Nanobody mutants against an Hpt domain-containing protein from Acetobacteraceae

Target, the Hpt domain-containing protein: MYDRSQGANSPVFQPGREPSAMPNDQAFLATRHGPVLAGLCADELRERHPRIQAAAAAGDFRGLQAEAHALRGVAANFGLGVLAEDLLALETAARQSDADRLRSLLGRLPDEVAKALTALGQNKP

Starting nanobody (numbered sequentially along the chain): QLQLVESGGGLVQAGGSMRLSCAASRNIDLFAMGWHRQAPGKQRELVAKISKDSPTYADSVKGRFTISRDNTKNTVYLQMNSLKVEDTAVYYCAAENLVTLKSYWGQGTQVTVSS

Predicted starting complex, target first:
Amino acid sequence: MYDRSQGANSPVFQPGREPSAMPNDQAFLATRHGPVLAGLCADELRERHPRIQAAAAAGDFRGLQAEAHALRGVAANFGLGVLAEDLLALETAARQSDADRLRSLLGRLPDEVAKALTALGQNKP
Amino acid sequence: QLQLVESGGGLVQAGGSMRLSCAASRNIDLFAMGWHRQAPGKQRELVAKISKDSPTYADSVKGRFTISRDNTKNTVYLQMNSLKVEDTAVYYCAAENLVTLKSYWGQGTQVTVSS
Repeated sequence: MYDRSQGANSPVFQPGREPSAMPNDQAFLATRHGPVLAGLCADELRERHPRIQAAAAAGDFRGLQAEAHALRGVAANFGLGVLAEDLLALETAARQSDADRLRSLLGRLPDEVAKALTALGQNKP
Repeated sequence: QLQLVESGGGLVQAGGSMRLSCAASRNIDLFAMGWHRQAPGKQRELVAKISKDSPTYADSVKGRFTISRDNTKNTVYLQMNSLKVEDTAVYYCAAENLVTLKSYWGQGTQVTVSS
């Protein structure tokens, strides 16, 4: 069945073509950056996300703002747009002393980090 | 974590005035601040609370006590006027982290109102 790959081959698969058989954006990001760079991004996510949560628990909202700013830069550089937007919102809410918004964003952040780790092909804690 | 240190307590005659201060170890913009008191043999009770600039008071102190905060100094005040013997208690500064809802308490300062 299937030429195509090819026929031949193959598998399929290899000079051509096709319609956009691209995976979702998260899987594409993992393949675009390669495993070494994706691993470095994942390491930053695993390191800084707990620092953000700990700063909130300690009442250190200046520290939370700084960590969110740093992680946002990493997320943006690796094309993790949804996470980068959430981190910008978190940074802004901390700057504005918006407790309700901070609480909402901090509650969502673990799920958004997990999605980003999955997109990077790096789903380990 | 957040630490709270009360000062300003002591002995005062009935009808007198006293101001308590509570110094916080961090910025308090994202905290609700308050004063509680515990008289001998009684349960600790809320005296006054301030969230941002919106104060609330126990009925027993309305019109006599005023809570205020100065976030630039990380300090909360309780101005106590027209003091009564019944106001005698240990007064505790309290903070609630508005993001995590965790509470923090000071060590307390004694206020004794003599007749």

Every structure and every effect on binding described here comes from a computer prediction, and none was measured.

1. Q: What does the replacement V99E, in the nanobody's CDR3, do to the starting design? A: It is predicted to weaken binding greatly. The valine rests against target F61, A99, L102 and R103, a largely nonpolar patch, whereas the glutamate mutant has no reliable placement on the target. Burying a charge there probably costs more than the nearby arginine can repay. The starting design is kept.

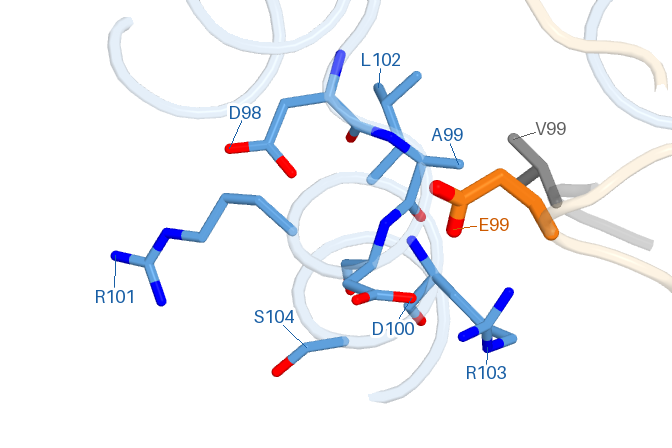
V99E laid onto the earlier design's pose, with the old side chain in gray, the new one in orange and target residues, including A99, L102 and R103, in blue. Here and below, any dashes link polar atoms that lie close in one sampled model; the text follows the consensus of the predictions, so the two can differ.

2. Q: How does T100V, one position along CDR3, fare? A: Binding is predicted to be much stronger, and this mutant becomes the best design so far. The threonine only grazes target A56 and A57, while the valine sits against A56. Exchanging a hydroxyl for a methyl keeps the shape and likely suits the nonpolar alanine better. Elsewhere, binder L2 gains a backbone-to-backbone hydrogen bond with target A58, binder D29 gains a hydrogen bond to target S97, and binder V99 loses its contact with target R103.

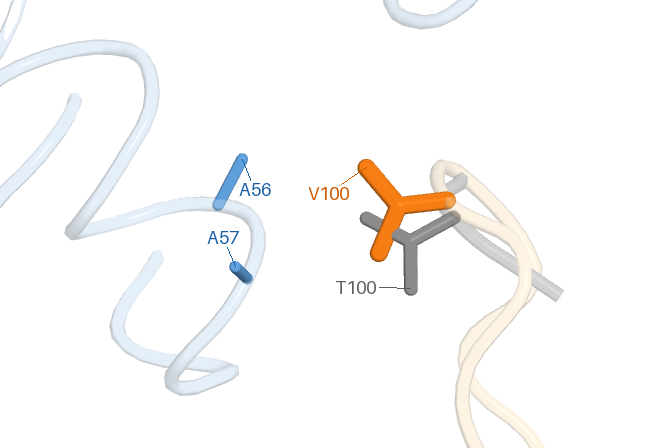
T100V beside target A56 and A57.

3. Q: With V100 in place, what comes of V99I in the binder? A: A large loss of binding is predicted, so V99 stays. The valine nestles against target F61, A99 and L102, but with isoleucine no dependable bound arrangement emerges. Both side chains are nonpolar and branch at the beta carbon, which suggests that the site lacks room for even one more carbon.

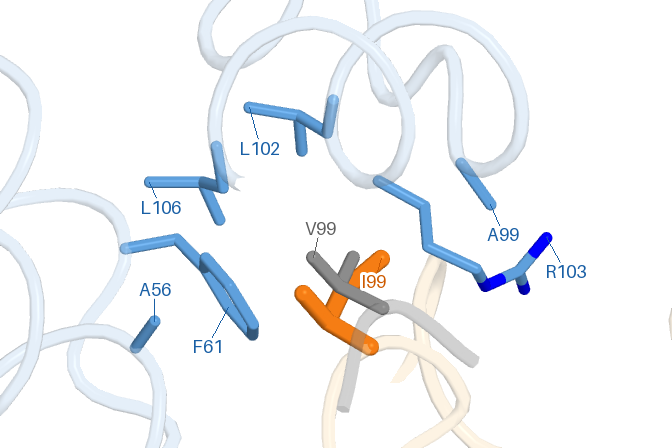
V99I with target residues including F61, A99, L102 and R103.

4. Q: What happens with L30W, in the nanobody's CDR1? A: This replacement is predicted to weaken binding sharply and is dropped. The leucine lies against target F61, S97, A99 and L102, sharing much of its patch with binder V99. The tryptophan mutant cannot be placed with confidence, perhaps because its broad, rigid rings do not fit where leucine does.

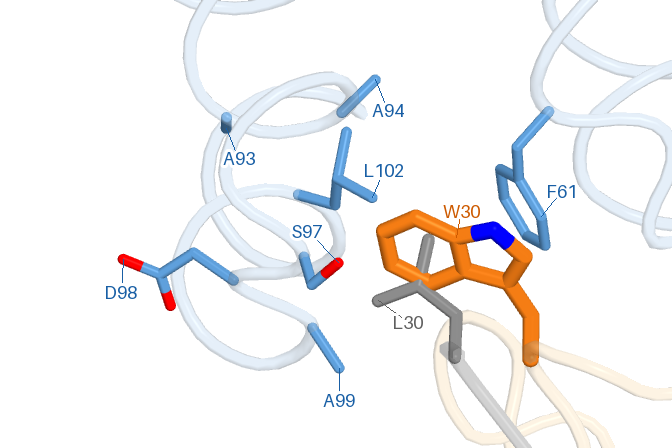
L30W with target residues including F61, S97, A99 and L102.

5. Q: What is the effect of reversing a CDR3 charge with K102E? A: It is predicted to strengthen binding, and it joins T100V in the best design so far. The lysine hardly reaches target A57, whereas the glutamate settles against it. No new salt bridge appears, so the gain may reflect a closer fit of the shorter side chain or a more general effect of charge.

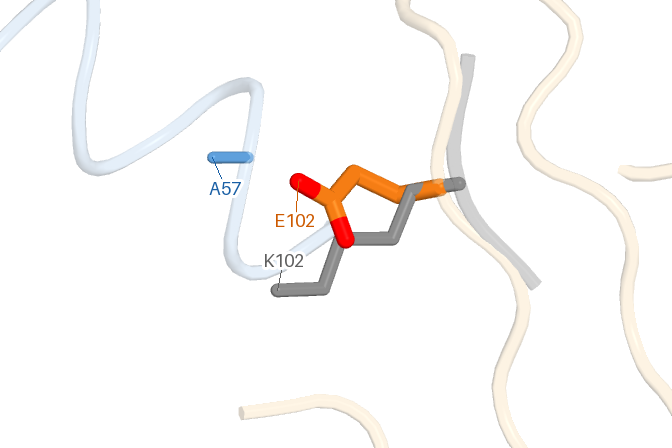
K102E beside target A57.

6. Q: How does V99I behave now that the binder carries E102? A: Predicted binding again falls steeply, and valine is retained. Its contacts with target F61, A99 and L102 give way to an uncertain placement of the whole nanobody. The same result in both backgrounds supports the idea of a tight local fit.

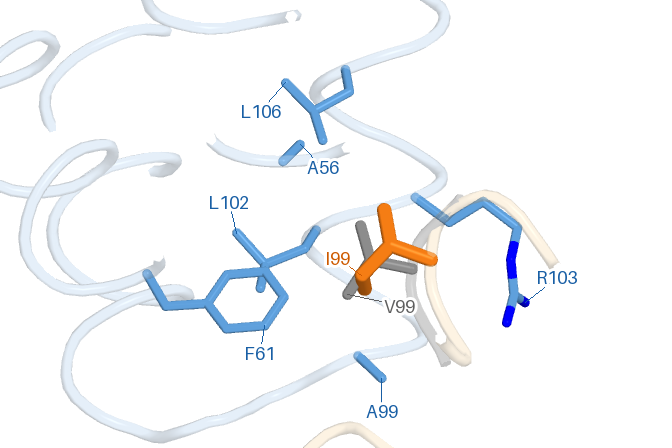
V99I with target residues including A56, F61, A99 and L102.

7. Q: What follows from shortening a CDR3 side chain with L98V? A: The mutant is predicted to bind more weakly, so L98 remains. Leucine and valine both use their backbone to form a hydrogen bond with target R103, and the contacts therefore do not explain the difference. Valine's branching close to the backbone might alter the shape the loop prefers.

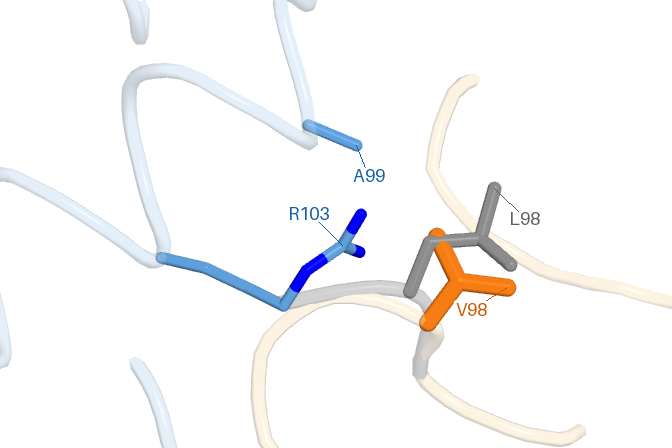
L98V with target A99 and R103.

8. Q: What does F31P do in CDR1? A: It is predicted to weaken binding severely and is not carried forward. In the best design so far, the phenylalanine covers target G59 and F61, while the proline mutant has no convincing position on the target. Proline removes the aromatic ring and also restricts the backbone, and either change could contribute.

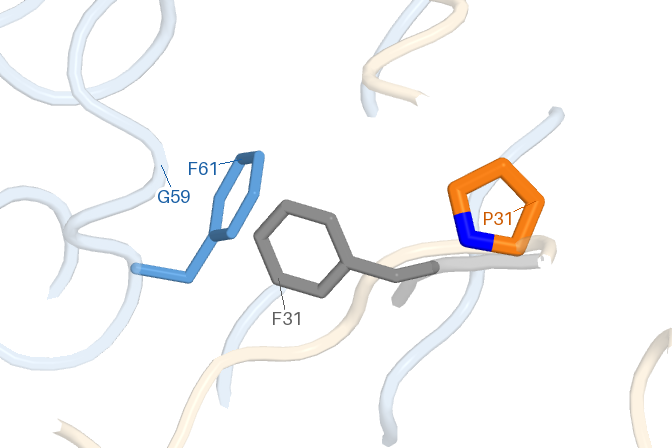
F31P laid onto the earlier design's pose, with target G59 and F61.

9. Q: How does the binder respond to V100L? A: Much weaker binding is predicted, and V100 is kept. The leucine touches target A57 as well as the valine's partner A56, and binder V99 regains contact with target R103. However, binder E102 comes away from target A57, and binder D29 loses its hydrogen bond to target S97. The longer side chain may displace E102 and shift how the nanobody sits.

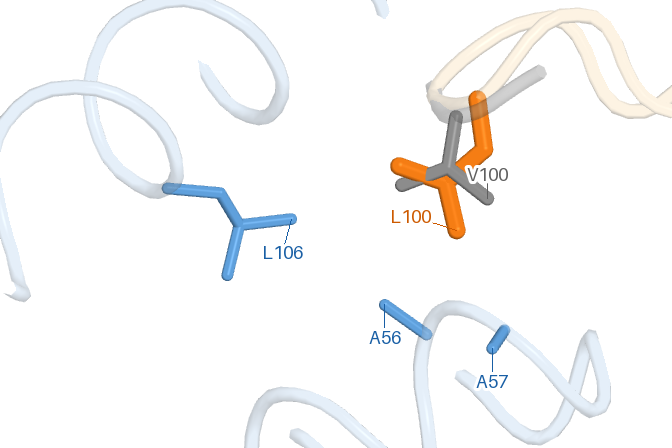
V100L with target A56, A57 and L106.

10. Q: What about L98Y, which puts an aromatic ring into CDR3? A: The prediction is a large drop in binding, which leaves L98 in place. The leucine's backbone bonds to target R103, but the tyrosine mutant yields no trustworthy complex. Since smaller valine and larger tyrosine both do worse, leucine's particular shape may help to support the loop.

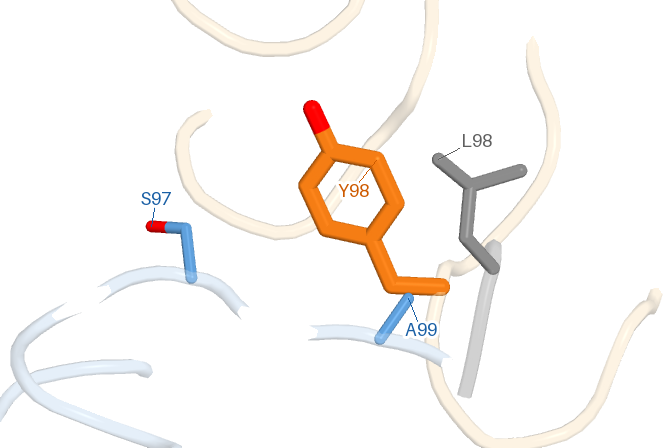
L98Y with target S97 and A99.

11. Q: What happens when L101D brings an acidic residue into CDR3? A: The replacement is predicted to strengthen binding, so the best design so far now carries T100V, L101D and K102E. Neither leucine nor aspartate keeps a lasting contact with the target, so direct contacts offer no explanation. Aspartate may be better suited to a position facing water, or may act through longer-range electrostatics.

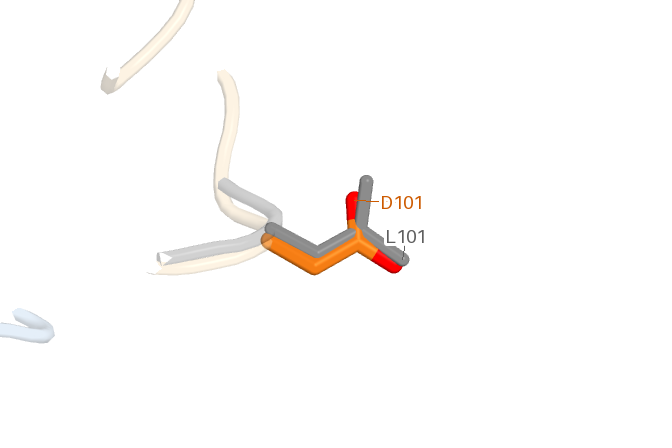
L101D, with no target residue near enough to be drawn.

12. Q: What does an acidic residue do in CDR1, as F31E? A: Binding is predicted to weaken greatly, and F31 stays. The ring's contacts with target G59 and F61 disappear, and the glutamate finds no steady partner. Binder R26 moves onto target G59, giving up its packing and salt bridge with target D60, while binder L2 loses its backbone bond to target A58. Together with the proline result, this suggests that the ring helps to seat CDR1.

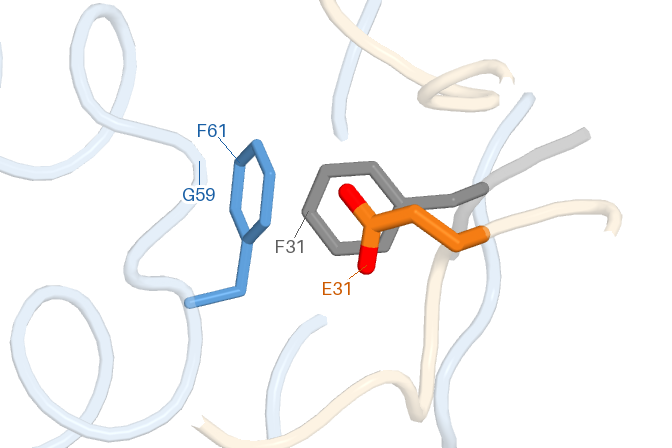
F31E with target G59 and F61.

13. Q: How does V100T, restoring the binder's starting residue, fare alongside D101 and E102? A: It is predicted to weaken binding, so valine is carried on. Threonine rests on target A56 as valine does, and binder D101 even gains a salt bridge with target R103. The contacts alone do not account for the loss, though it fits the earlier indication that this spot prefers a compact, wholly nonpolar side chain.

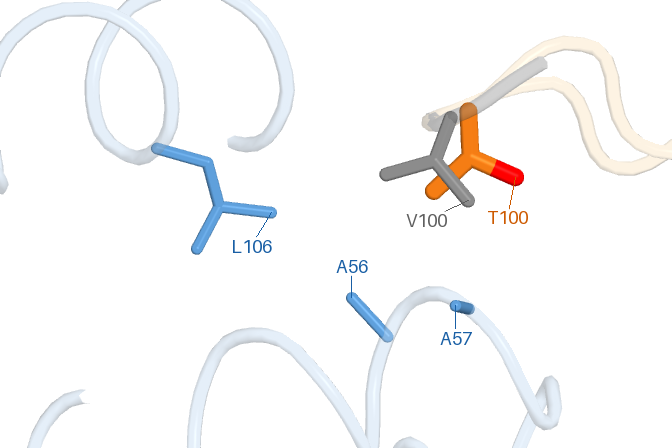
V100T with target A56, A57 and L106.

14. Q: What is the result of N97W in CDR3? A: Far weaker binding is expected, and the mutant is set aside. The asparagine forms a hydrogen bond with the backbone of target A56 and leans on target F61. With tryptophan, the nanobody's position becomes uncertain. The bulky rings probably cannot reproduce that bond within the space available.

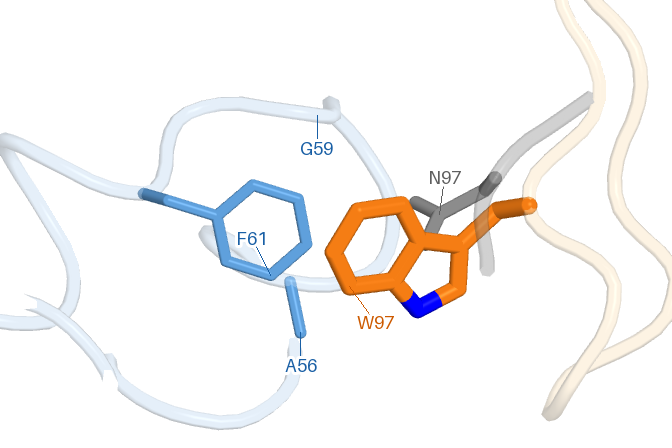
N97W laid onto the earlier design's pose, with target A56, G59 and F61.

15. Q: Where does V99W leave the binder? A: It is predicted to weaken binding by a wide margin, so the design is unchanged. Valine fits against target F61, A99 and L102, whereas tryptophan gives no well-defined way of binding. Glutamate, isoleucine and tryptophan differ in chemistry but are all larger than valine, making crowding a plausible shared cause.

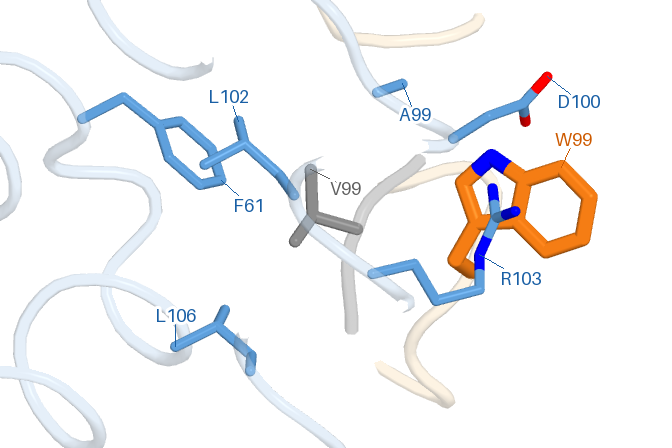
V99W laid onto the earlier design's pose, with target residues including F61, A99, L102 and R103.

16. Q: What does N97D, exchanging a CDR3 amide for a carboxylate, do? A: Predicted binding is much weaker, and N97 is retained. The asparagine's bond to the target A56 backbone and its contact with target F61 give way to an unreliable placement. Aspartate is almost the same size, but it lacks the amide NH2 that can donate a hydrogen bond to a backbone carbonyl. Taken with the tryptophan mutant, this points to a need for a small, neutral donor.

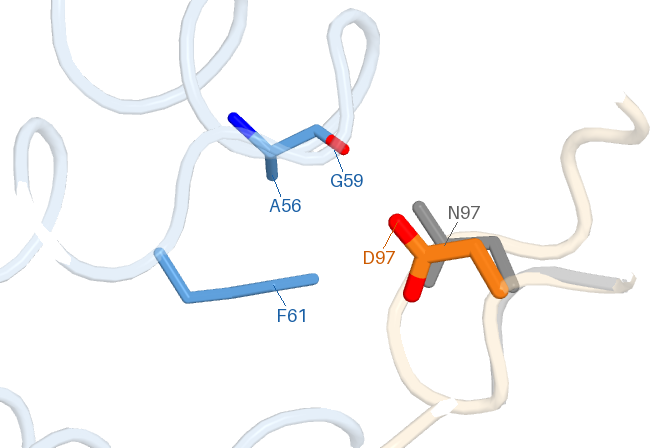
N97D laid onto the earlier design's pose, with target A56, G59 and F61.

The best design overall is the mutant from question 11. It combines T100V, L101D and K102E and is predicted to bind much more strongly than the starting nanobody, with a confidently modelled interface.

Its sequence: QLQLVESGGGLVQAGGSMRLSCAASRNIDLFAMGWHRQAPGKQRELVAKISKDSPTYADSVKGRFTISRDNTKNTVYLQMNSLKVEDTAVYYCAAENLVVDESYWGQGTQVTVSS

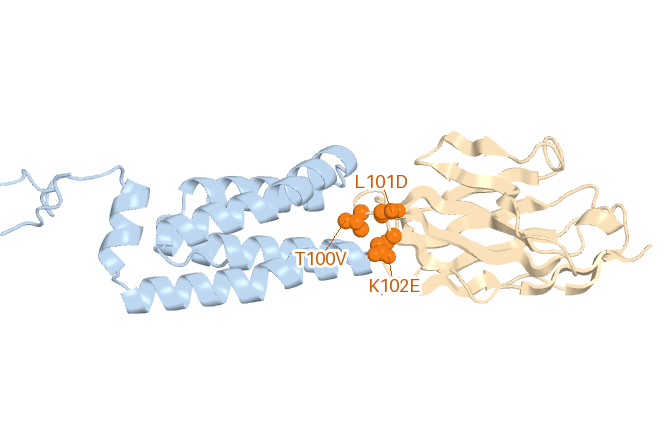
The whole final complex, with the target in pale blue, the binder in pale orange and the side chains from T100V, L101D and K102E as orange spheres.

Against this target, the predictions favor closely fitted nonpolar side chains around target F61. Binder L30 and V99 share the patch formed by target F61, A99 and L102, while the aromatic ring of binder F31 covers target G59 and F61. At target A56, they favor a small amide at binder position 97 to bond with the backbone, and a compact, nonpolar valine at position 100. Leucine is the preferred residue of those tried at binder position 98, although its contact with target R103 is through its backbone.

Polar contacts surround this core in the modelled complex: binder R26 pairs with target D60, binder D29 bonds to target S97, and binder L2 and Y104 bond to the backbone of target A58 and A57, respectively. Acidic residues are favored at binder positions 101 and 102, for reasons the contacts leave partly open. The changes to avoid, according to the predictions, are negative charge at binder positions 31, 97 and 99, proline at 31, and added bulk at 30 or at 97 through 100. At 99 and 100, even one extra carbon is predicted to weaken binding greatly.